# Side-Chain Swaps in a Nanobody Against a Sigma-70 Region 2 Protein

The target is a bacterial RNA polymerase sigma-70 region 2 domain-containing protein.

Target sequence: MKIPLNMGASSNTSGRAAQNKALERDLAAVKKGDWTAKNNLAKSFANLLRSLAEKRSQDPTTINTLVEAGKEGLYTAAAKFKLDQGAERFHVFALDFVEKAMDNKGKGGFFAWLFRR

Starting nanobody, numbered sequentially rather than by an antibody scheme: QLQLQESGPGLVKPSETLSLTCTVSGGSVSNKYYVWGWIRQPPGKGLEWIGHILARGYTFYNPSLENRVTISVDTSKNQFSLKLSSVTAADTAVYYCARSDNPDSAFNPNLYDYRGQGTLVTVSS

The two are predicted to dock like this:
């Protein structure tokens, strides 16, 4: 068997630095209420937001509501994230905030329908 | 210095379970800032995302694989694994293990920045 080839870790360093610098700018701007930066941040989480919402529901309208709730969790995470820890750590940091926001919204919608009436 | 090496049988019979292991060296599978994924390339086709796992244990699977997929981590051996149950000839592909530092882009098989050499798994009677 051939010796395993790893994809160029050193060549990816400058690409990662540029991506992290862009994320750092967006995180700083979100703290100041910049709507363009909020939109950029939400786009950079689009796959994760949808995948987490789809774990909670199969209904397209409910999925969209959960994605919007997750965006609000993402903005809360951006407000609380300390940039000196490194922007690359934001994605994992934000997960708890996104999931809590979706869990609160999902429980309120489904649970309230079944048990508050 | 990071290396990912796939291991497992190259030939699997239909209806059986495909089982692959990725051994990680030069890094830690338990590092919470990384995503560990499995992707594959069927003959003559593009890359297909199978699934991935975060160090915190969140798992995400391609819906087209119909809950046939399990991805798990063994921190004591610094490995993560793929099991794909009830295989058919359509599961014949080159299988890669991979790493990313971005859990959002890990749903796109083309955006992993480290991957192994790949191992061909043929499903044949």
């Amino acid at each position: 068997m051939k010796i395993p080839l790893n994809m160029g870790a050193s060549s990816n360093t400058s690409g990662r630095a540029a991506q992290n610098k862009a994320l750092e700018r967006d995180l700083a701007a979100v703290k100041k209420g910049d709507w363009t930066a909020k939109n950029n941040l939400a786009k950079s989480f689009a796959n994760l937001l949808r995948s987490l919402a789809e774990k909670r529901s199969q209904d397209p309208t409910t999925i969209n509501t959960l994605v919007e709730a997750g965006k609000e969790g993402l903005y809360t995470a951006a407000a609380k994230f300390k940039l000196d820890q490194g922007a690359e750590r934001f994605h994992v940091f934000a997960l708890d905030f996104v999931e809590k926001a979706m869990d609160n919204k999902g429980k309120g919608g489904f649970f309230a329908w079944l048990f508050r009436r | 210095q990071l290396q990912l090496q796939e291991s497992g049988p190259g030939l699997v019979k239909p209806s059986e379970t495909l089982s692959l292991t990725c051994t990680v060296s030069g890094g830690s599978v338990s590092n919470k800032y990384y995503v560990w994924g499995w992707i594959r390339q069927p003959p003559g086709k593009g890359l297909e995302w199978i699934g991935h796992i975060l160090a915190r244990g969140y798992t995400f699977y391609n819906p087209s694989l119909e809950n046939r997929v399990t991805i798990s981590v063994d921190t004591s051996k610094n490995q993560f694994s793929l099991k794909l149950s009830s295989v058919t000839a359509a599961d014949t592909a080159v299988y890669y293990c991979a790493r990313s530092d971005n859990p959002d882009s890990a749903f796109n098989p083309n955006l992993y920045d480290y991957r192994g050499q790949g191992t061909l798994v043929t499903v044949s009677s």

Every structure and outcome here is a computed prediction, with nothing measured in a lab.

## Design 1: F107W

Binder F107, in CDR3, rests against target N47, L48 and S51. What happens to predicted binding with F107W is that it goes down. The variant has no reliable pose, but a reasonable inference is that tryptophan's larger ring fits this helical surface poorly. The starting nanobody remains the baseline.

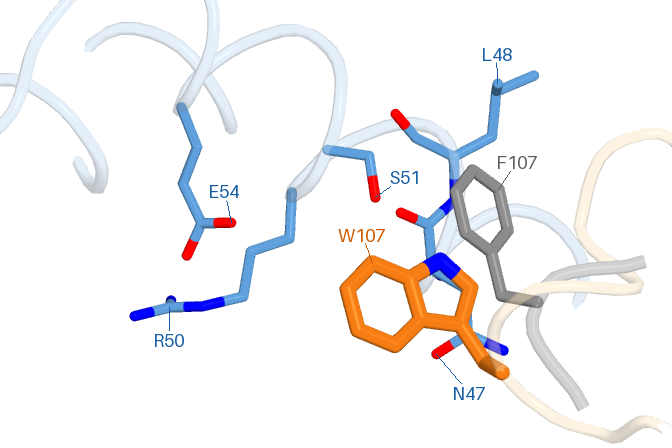
F107W laid onto the earlier pose, with the old side chain gray, the new one orange, and target N47, L48, R50, S51 and E54 blue. Throughout, dashed lines are the polar contacts of just the one model drawn; the discussion ignores those that don't recur across predictions.

## Design 2: D101S

Binder D101, in CDR3, forms a salt bridge with target R16. The predicted effect of D101S on binding is roughly neutral, so the baseline stands. In a shifted pose, serine only grazes target E88 and H91, while binder D104 gains a hydrogen bond to target N47. Either the salt bridge is worth little or the new bond offsets its loss.

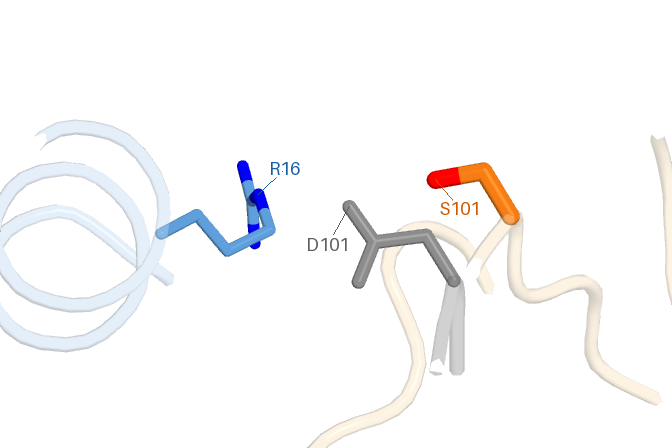
D101S beside target R16.

## Design 3: D113L

Binder D113, in CDR3, lies against target R16. The D113L variant's predicted affinity rises above the baseline, and the swap is carried forward. Leucine merely brushes target I3, N6 and N12, the pose moves, and binder D104 gains a hydrogen bond to target N47. That bond also appears in design 2 without a net benefit, so the contacts do not clearly explain the gain.

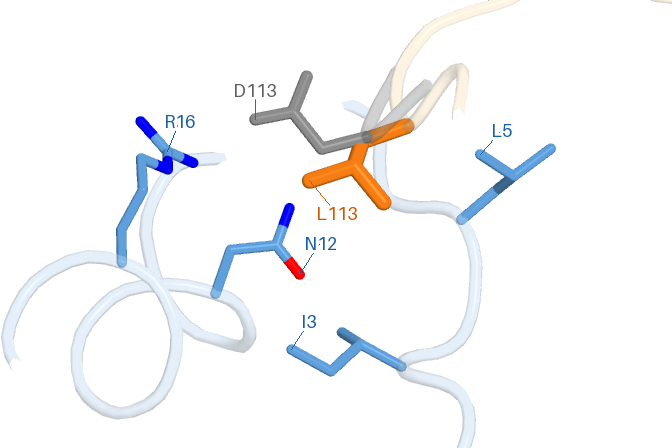
D113L with target I3, L5, N12 and R16.

## Design 4: F107W

On the new baseline, binder F107 still meets target N47, L48 and S51. With F107W, predicted binding goes down sharply. The nanobody cannot be placed with confidence, which again suggests that the extra bulk is hard to accommodate. Phenylalanine stays.

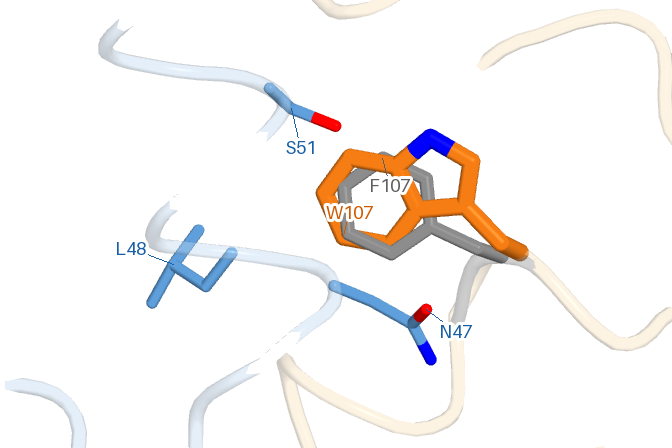
F107W laid onto the earlier pose, with target N47, L48 and S51.

## Design 5: F107N

This swap replaces the same binder ring, lying on target N47, L48 and S51, with a small polar amide. The computed effect of F107N on binding is strongly detrimental, and it is dropped. No dependable pose emerges. Since both a larger and a smaller residue lose, the site probably favors a nonpolar face of about phenylalanine's size.

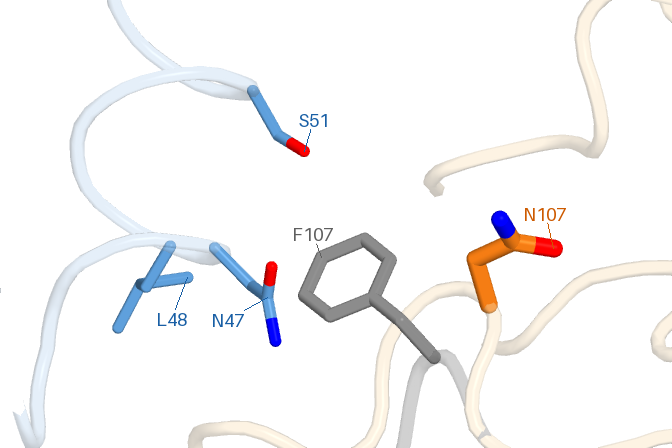
F107N laid onto the earlier pose, with target N47, L48 and S51.

## Design 6: Y33D

Binder Y33, in CDR1, sits against target R89 and V92. The Y33D variant's modelled affinity sinks far below the baseline, so tyrosine is kept. The pose is uncertain. Aspartate could in principle pair with arginine, but it probably cannot replace a ring that covers valine and the nonpolar stem of arginine.

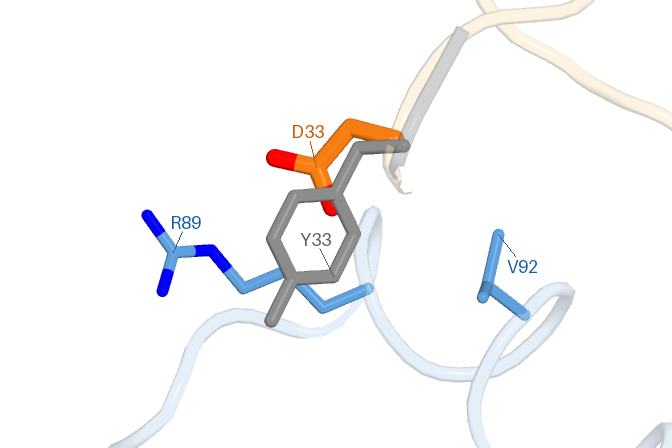
Y33D laid onto the earlier pose, with target R89 and V92.

## Design 7: Y112M

Binder Y112, in CDR3, makes no consistent contact with the target. With Y112M, predicted binding stays about where it is. Methionine finds no lasting partner either, which likely explains the indifference. The baseline is unchanged.

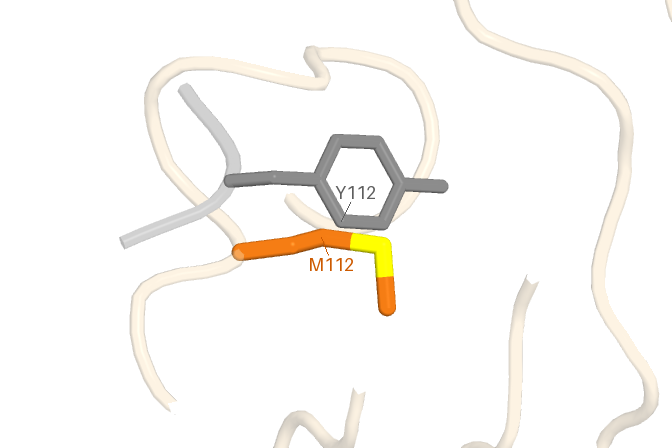
Y112M, with no target residue close enough to be drawn.

## Design 8: G57R and D101S

Binder G57, in CDR2, has no stable target contact, while binder D101 pairs with target R16. The predicted effect of G57R with D101S is favorable, and both enter the baseline.

The new arginine forms salt bridges with target D96 and E99, and the serine hardly reaches target R16. As the pose shifts, binder L54 settles against target L48 and L95, and binder Y58 against target L52. Binder R56 loses its salt bridge to target D96, and binder N102 its hydrogen bond to target H91. Because D101S alone is neutral, arginine meeting the acidic patch is the likelier cause, although that comparison comes from an earlier baseline.

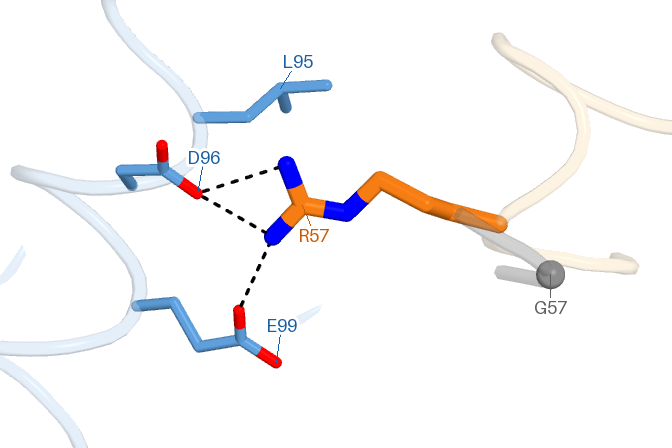
G57R with target L95, D96 and E99.

## Design 9: Y58N and Y114W

Binder Y58, in CDR2, contacts target L52, L95 and E99 and hydrogen-bonds to that glutamate. Binder Y114, in CDR3, leans on and hydrogen-bonds to target R16. With Y58N and Y114W, expected affinity sinks far below the baseline, and neither is kept. There is no trustworthy pose. One swap removes a ring from two leucines and the other trades a phenol for a bulkier indole, so either could be responsible.

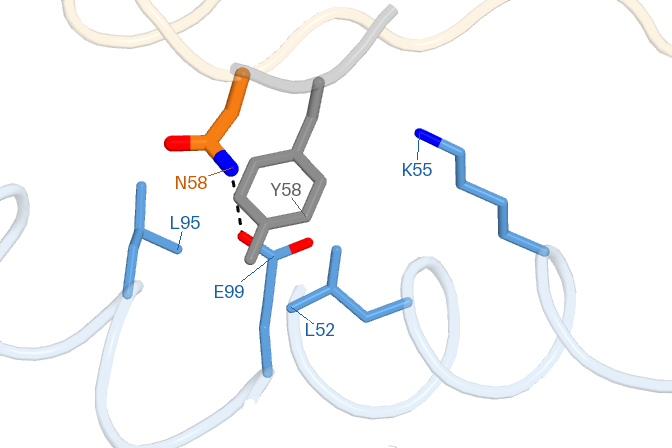
Y58N with target L52, K55, L95 and E99.

## Design 10: Y33W and N102V

Binder Y33 covers target R89 and V92, while binder N102, in CDR3, just reaches target Q19. What happens to computed binding with Y33W and N102V is that it goes down, so the baseline holds. Tryptophan keeps tyrosine's partners, and valine lightly touches target H91. The pose shifts, and binder P103 loses contact with target L48. That looser packing may explain the decline, which cannot be assigned to either swap alone.

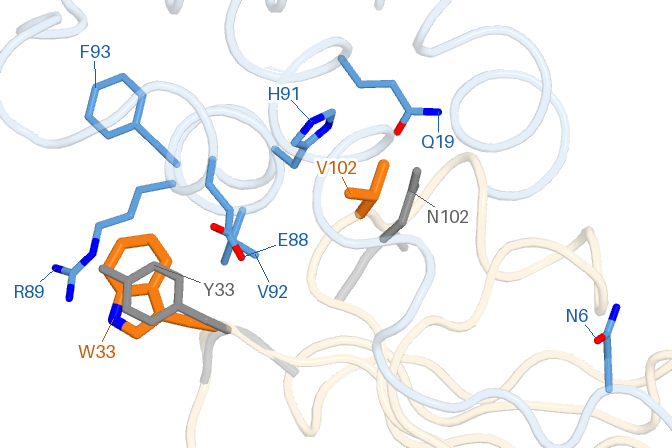
Y33W and N102V with target residues including Q19, R89, H91 and V92.

## Design 11: F60S

Binder F60, in CDR2, spans target L48, S51, L52 and K55. The predicted effect of F60S on binding is severely detrimental, and phenylalanine stays. Serine only skims target S51 and K55. In the altered pose, binder L54 leaves target L48, and binder Y58 loses both its contact with target L52 and its hydrogen bond to target E99. The ring probably both covers the leucines and holds neighboring binder residues in position.

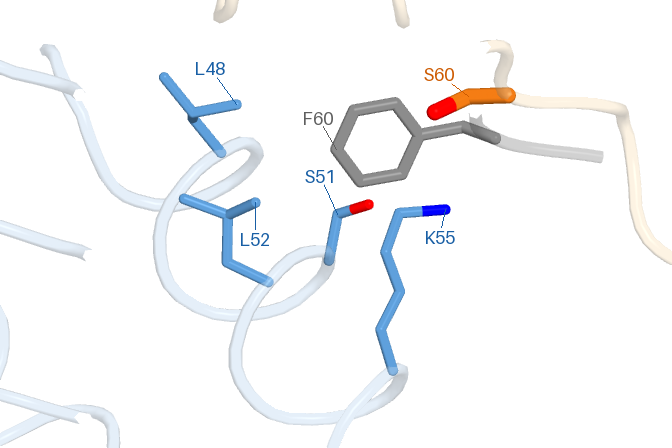
F60S with target L48, S51, L52 and K55.

## Design 12: D104N

Binder D104, in CDR3, nestles against target S44, F45 and N47. It hydrogen-bonds to the backbone of target A46, N47 and L48, and to the N47 side chain. The D104N variant's predicted affinity falls below the baseline, and the swap is discarded.

Asparagine still touches target S44 and F45 but bonds only to the S44 backbone. Aspartate probably caps exposed backbone NH groups at the start of a helical stretch, a job that suits a negative carboxylate better than a neutral amide of similar shape.

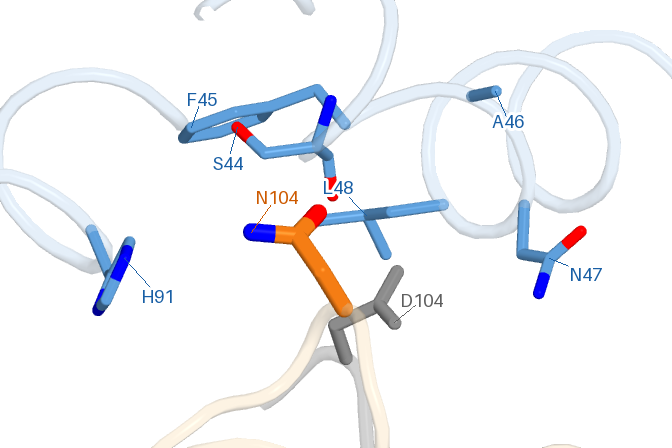
D104N with target S44, F45, A46, N47, L48 and H91.

## Design 13: D104M

Here methionine replaces binder D104, with its hydrogen bonds to target A46, N47 and L48. With D104M, modelled binding drops steeply, so aspartate stays. No convincing pose results, presumably because a longer, nonpolar side chain cannot satisfy those backbone groups.

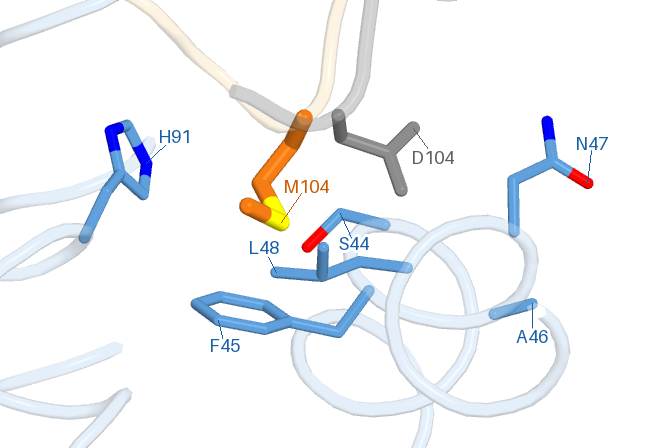
D104M with target S44, F45, A46, N47, L48 and H91.

## Design 14: Y58L and D104Y

Binder Y58 touches target L52, L95 and E99, and binder D104 engages target S44 through L48. The expected effect of Y58L with D104Y on binding is detrimental, and neither is carried forward.

Leucine retains target L52 and L95 but loses E99, while the new tyrosine rests only on target S44. The pose moves, and binder R57 loses its salt bridge to target D96. Lost polar bonds at either site could account for the decline. The contacts do not explain why it is milder than with D104M.

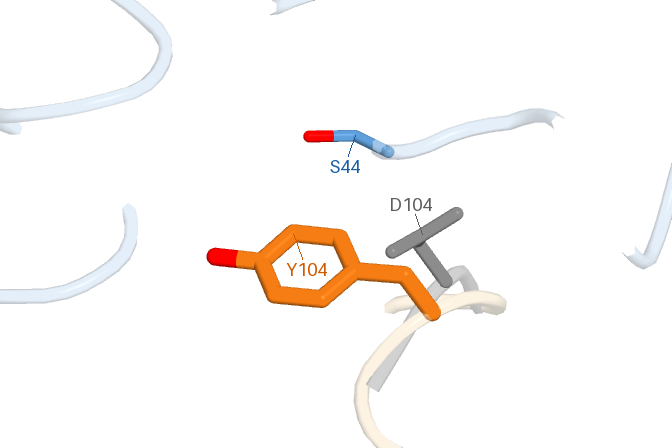
D104Y beside target S44, with the old binder laid onto the new pose.

## Design 15: L113D

Binder L113 now has no persistent target contact, and L113D restores the starting residue. This variant's predicted affinity rises above the baseline, and the swap is kept.

Aspartate only grazes target N6 and N12. With a shift in pose, binder S101 comes against target R16, binder D104 adds a backbone hydrogen bond to target N47, and binder L54 leaves target L48. Since the opposite swap helps in design 3, this position probably acts through the overall pose, in a way that depends on the other residues present.

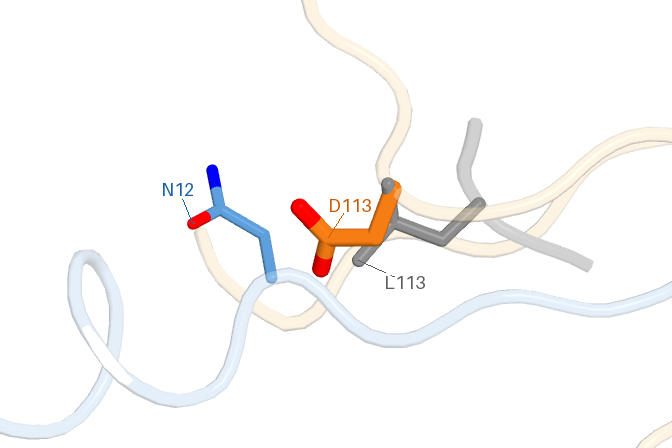
L113D beside target N12.

## Design 16: Y33W and D104F

Binder Y33 lies on target R89 and V92, and binder D104 holds its hydrogen bonds to target A46, N47 and L48. With Y33W and D104F, predicted binding goes far down, leaving the baseline in place. The pose is unresolved. Losing the carboxylate is a plausible cause given the other swaps there, but Y33W may contribute too.

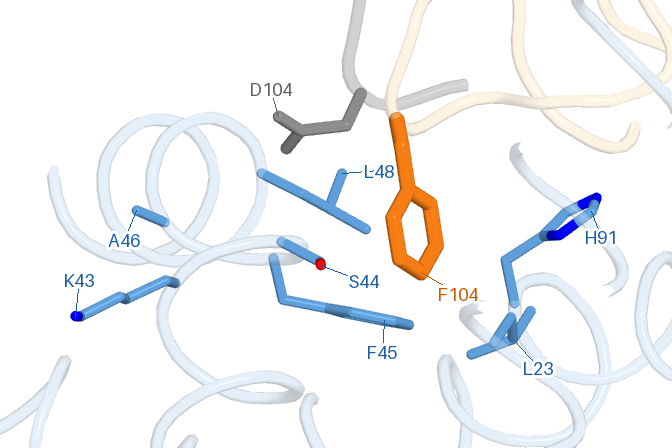
D104F with target residues including K43, S44, F45, A46 and L48.

## Design 17: F107W

In this baseline too, binder F107 contacts target N47, L48 and S51. The computed effect of F107W on binding is strongly detrimental, and it is not kept. Tryptophan retains only target N47. The pose shifts so that target R16 leaves binder S101 and forms a salt bridge with binder D113. That pairing apparently cannot make up for the ring's poorer fit.

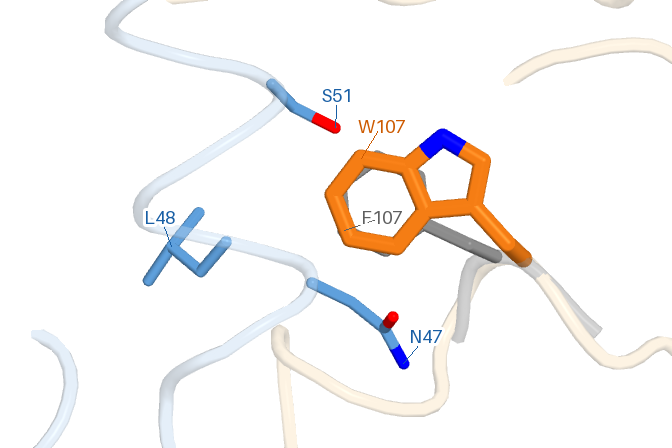
F107W with target N47, L48 and S51.

## Design 18: S101W

Binder S101 sits against target R16. The S101W variant's predicted affinity climbs above the baseline, and the swap is adopted. Tryptophan lies against target R16 and Q19, while binder L54 gains contact with target V92 and binder D113 with target N12. The broad indole probably covers the long arginine and glutamine side chains better than serine can, perhaps with some cation–π attraction.

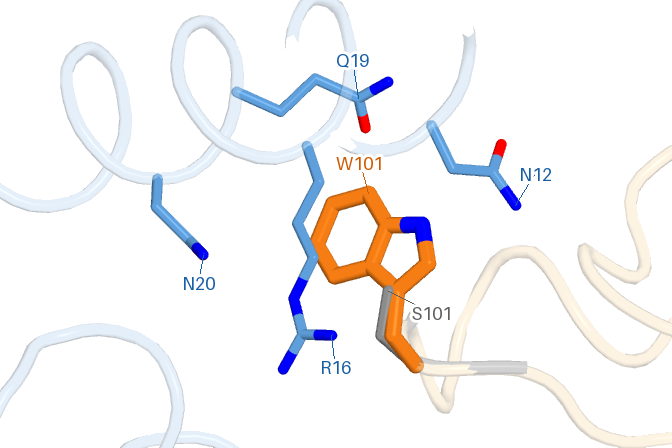
S101W with target N12, R16, Q19 and N20.

## The final design: G57R and D101W

Design 18 is the best overall, with a confidently modelled interface and predicted binding far better than the start's. Its net swaps are G57R and D101W, since binder position 113 returns to aspartate.

Final sequence: QLQLQESGPGLVKPSETLSLTCTVSGGSVSNKYYVWGWIRQPPGKGLEWIGHILARRYTFYNPSLENRVTISVDTSKNQFSLKLSSVTAADTAVYYCARSWNPDSAFNPNLYDYRGQGTLVTVSS

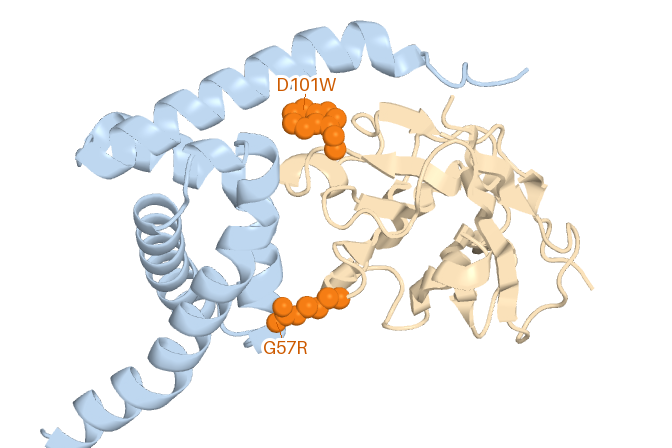
The whole final complex, with the target pale blue, the binder pale orange, and the side chains changed by G57R and D101W as orange spheres.

## What this target wants from a binder

The predictions favor phenylalanine at binder positions 60 and 107, against the helical surface around target L48 and S51, and aspartate at binder 104, facing the backbone of target A46 through L48. They also favor keeping binder Y33 over target R89 and V92. Binder Y58, near target L95 and E99, looks worth retaining, although it is only ever changed alongside another residue.

Around that core, the predictions favor arginine at binder 57, facing the acidic patch at target D96, and tryptophan at binder 101, over target R16 and Q19. Binder 112 tolerates methionine, and the preference at binder 113 depends on context.

The swaps predicted to weaken binding, and so best avoided, are small polar replacements for binder Y33, F60 or F107, a larger ring at 107, and removal of the carboxylate at 104, even in favor of asparagine.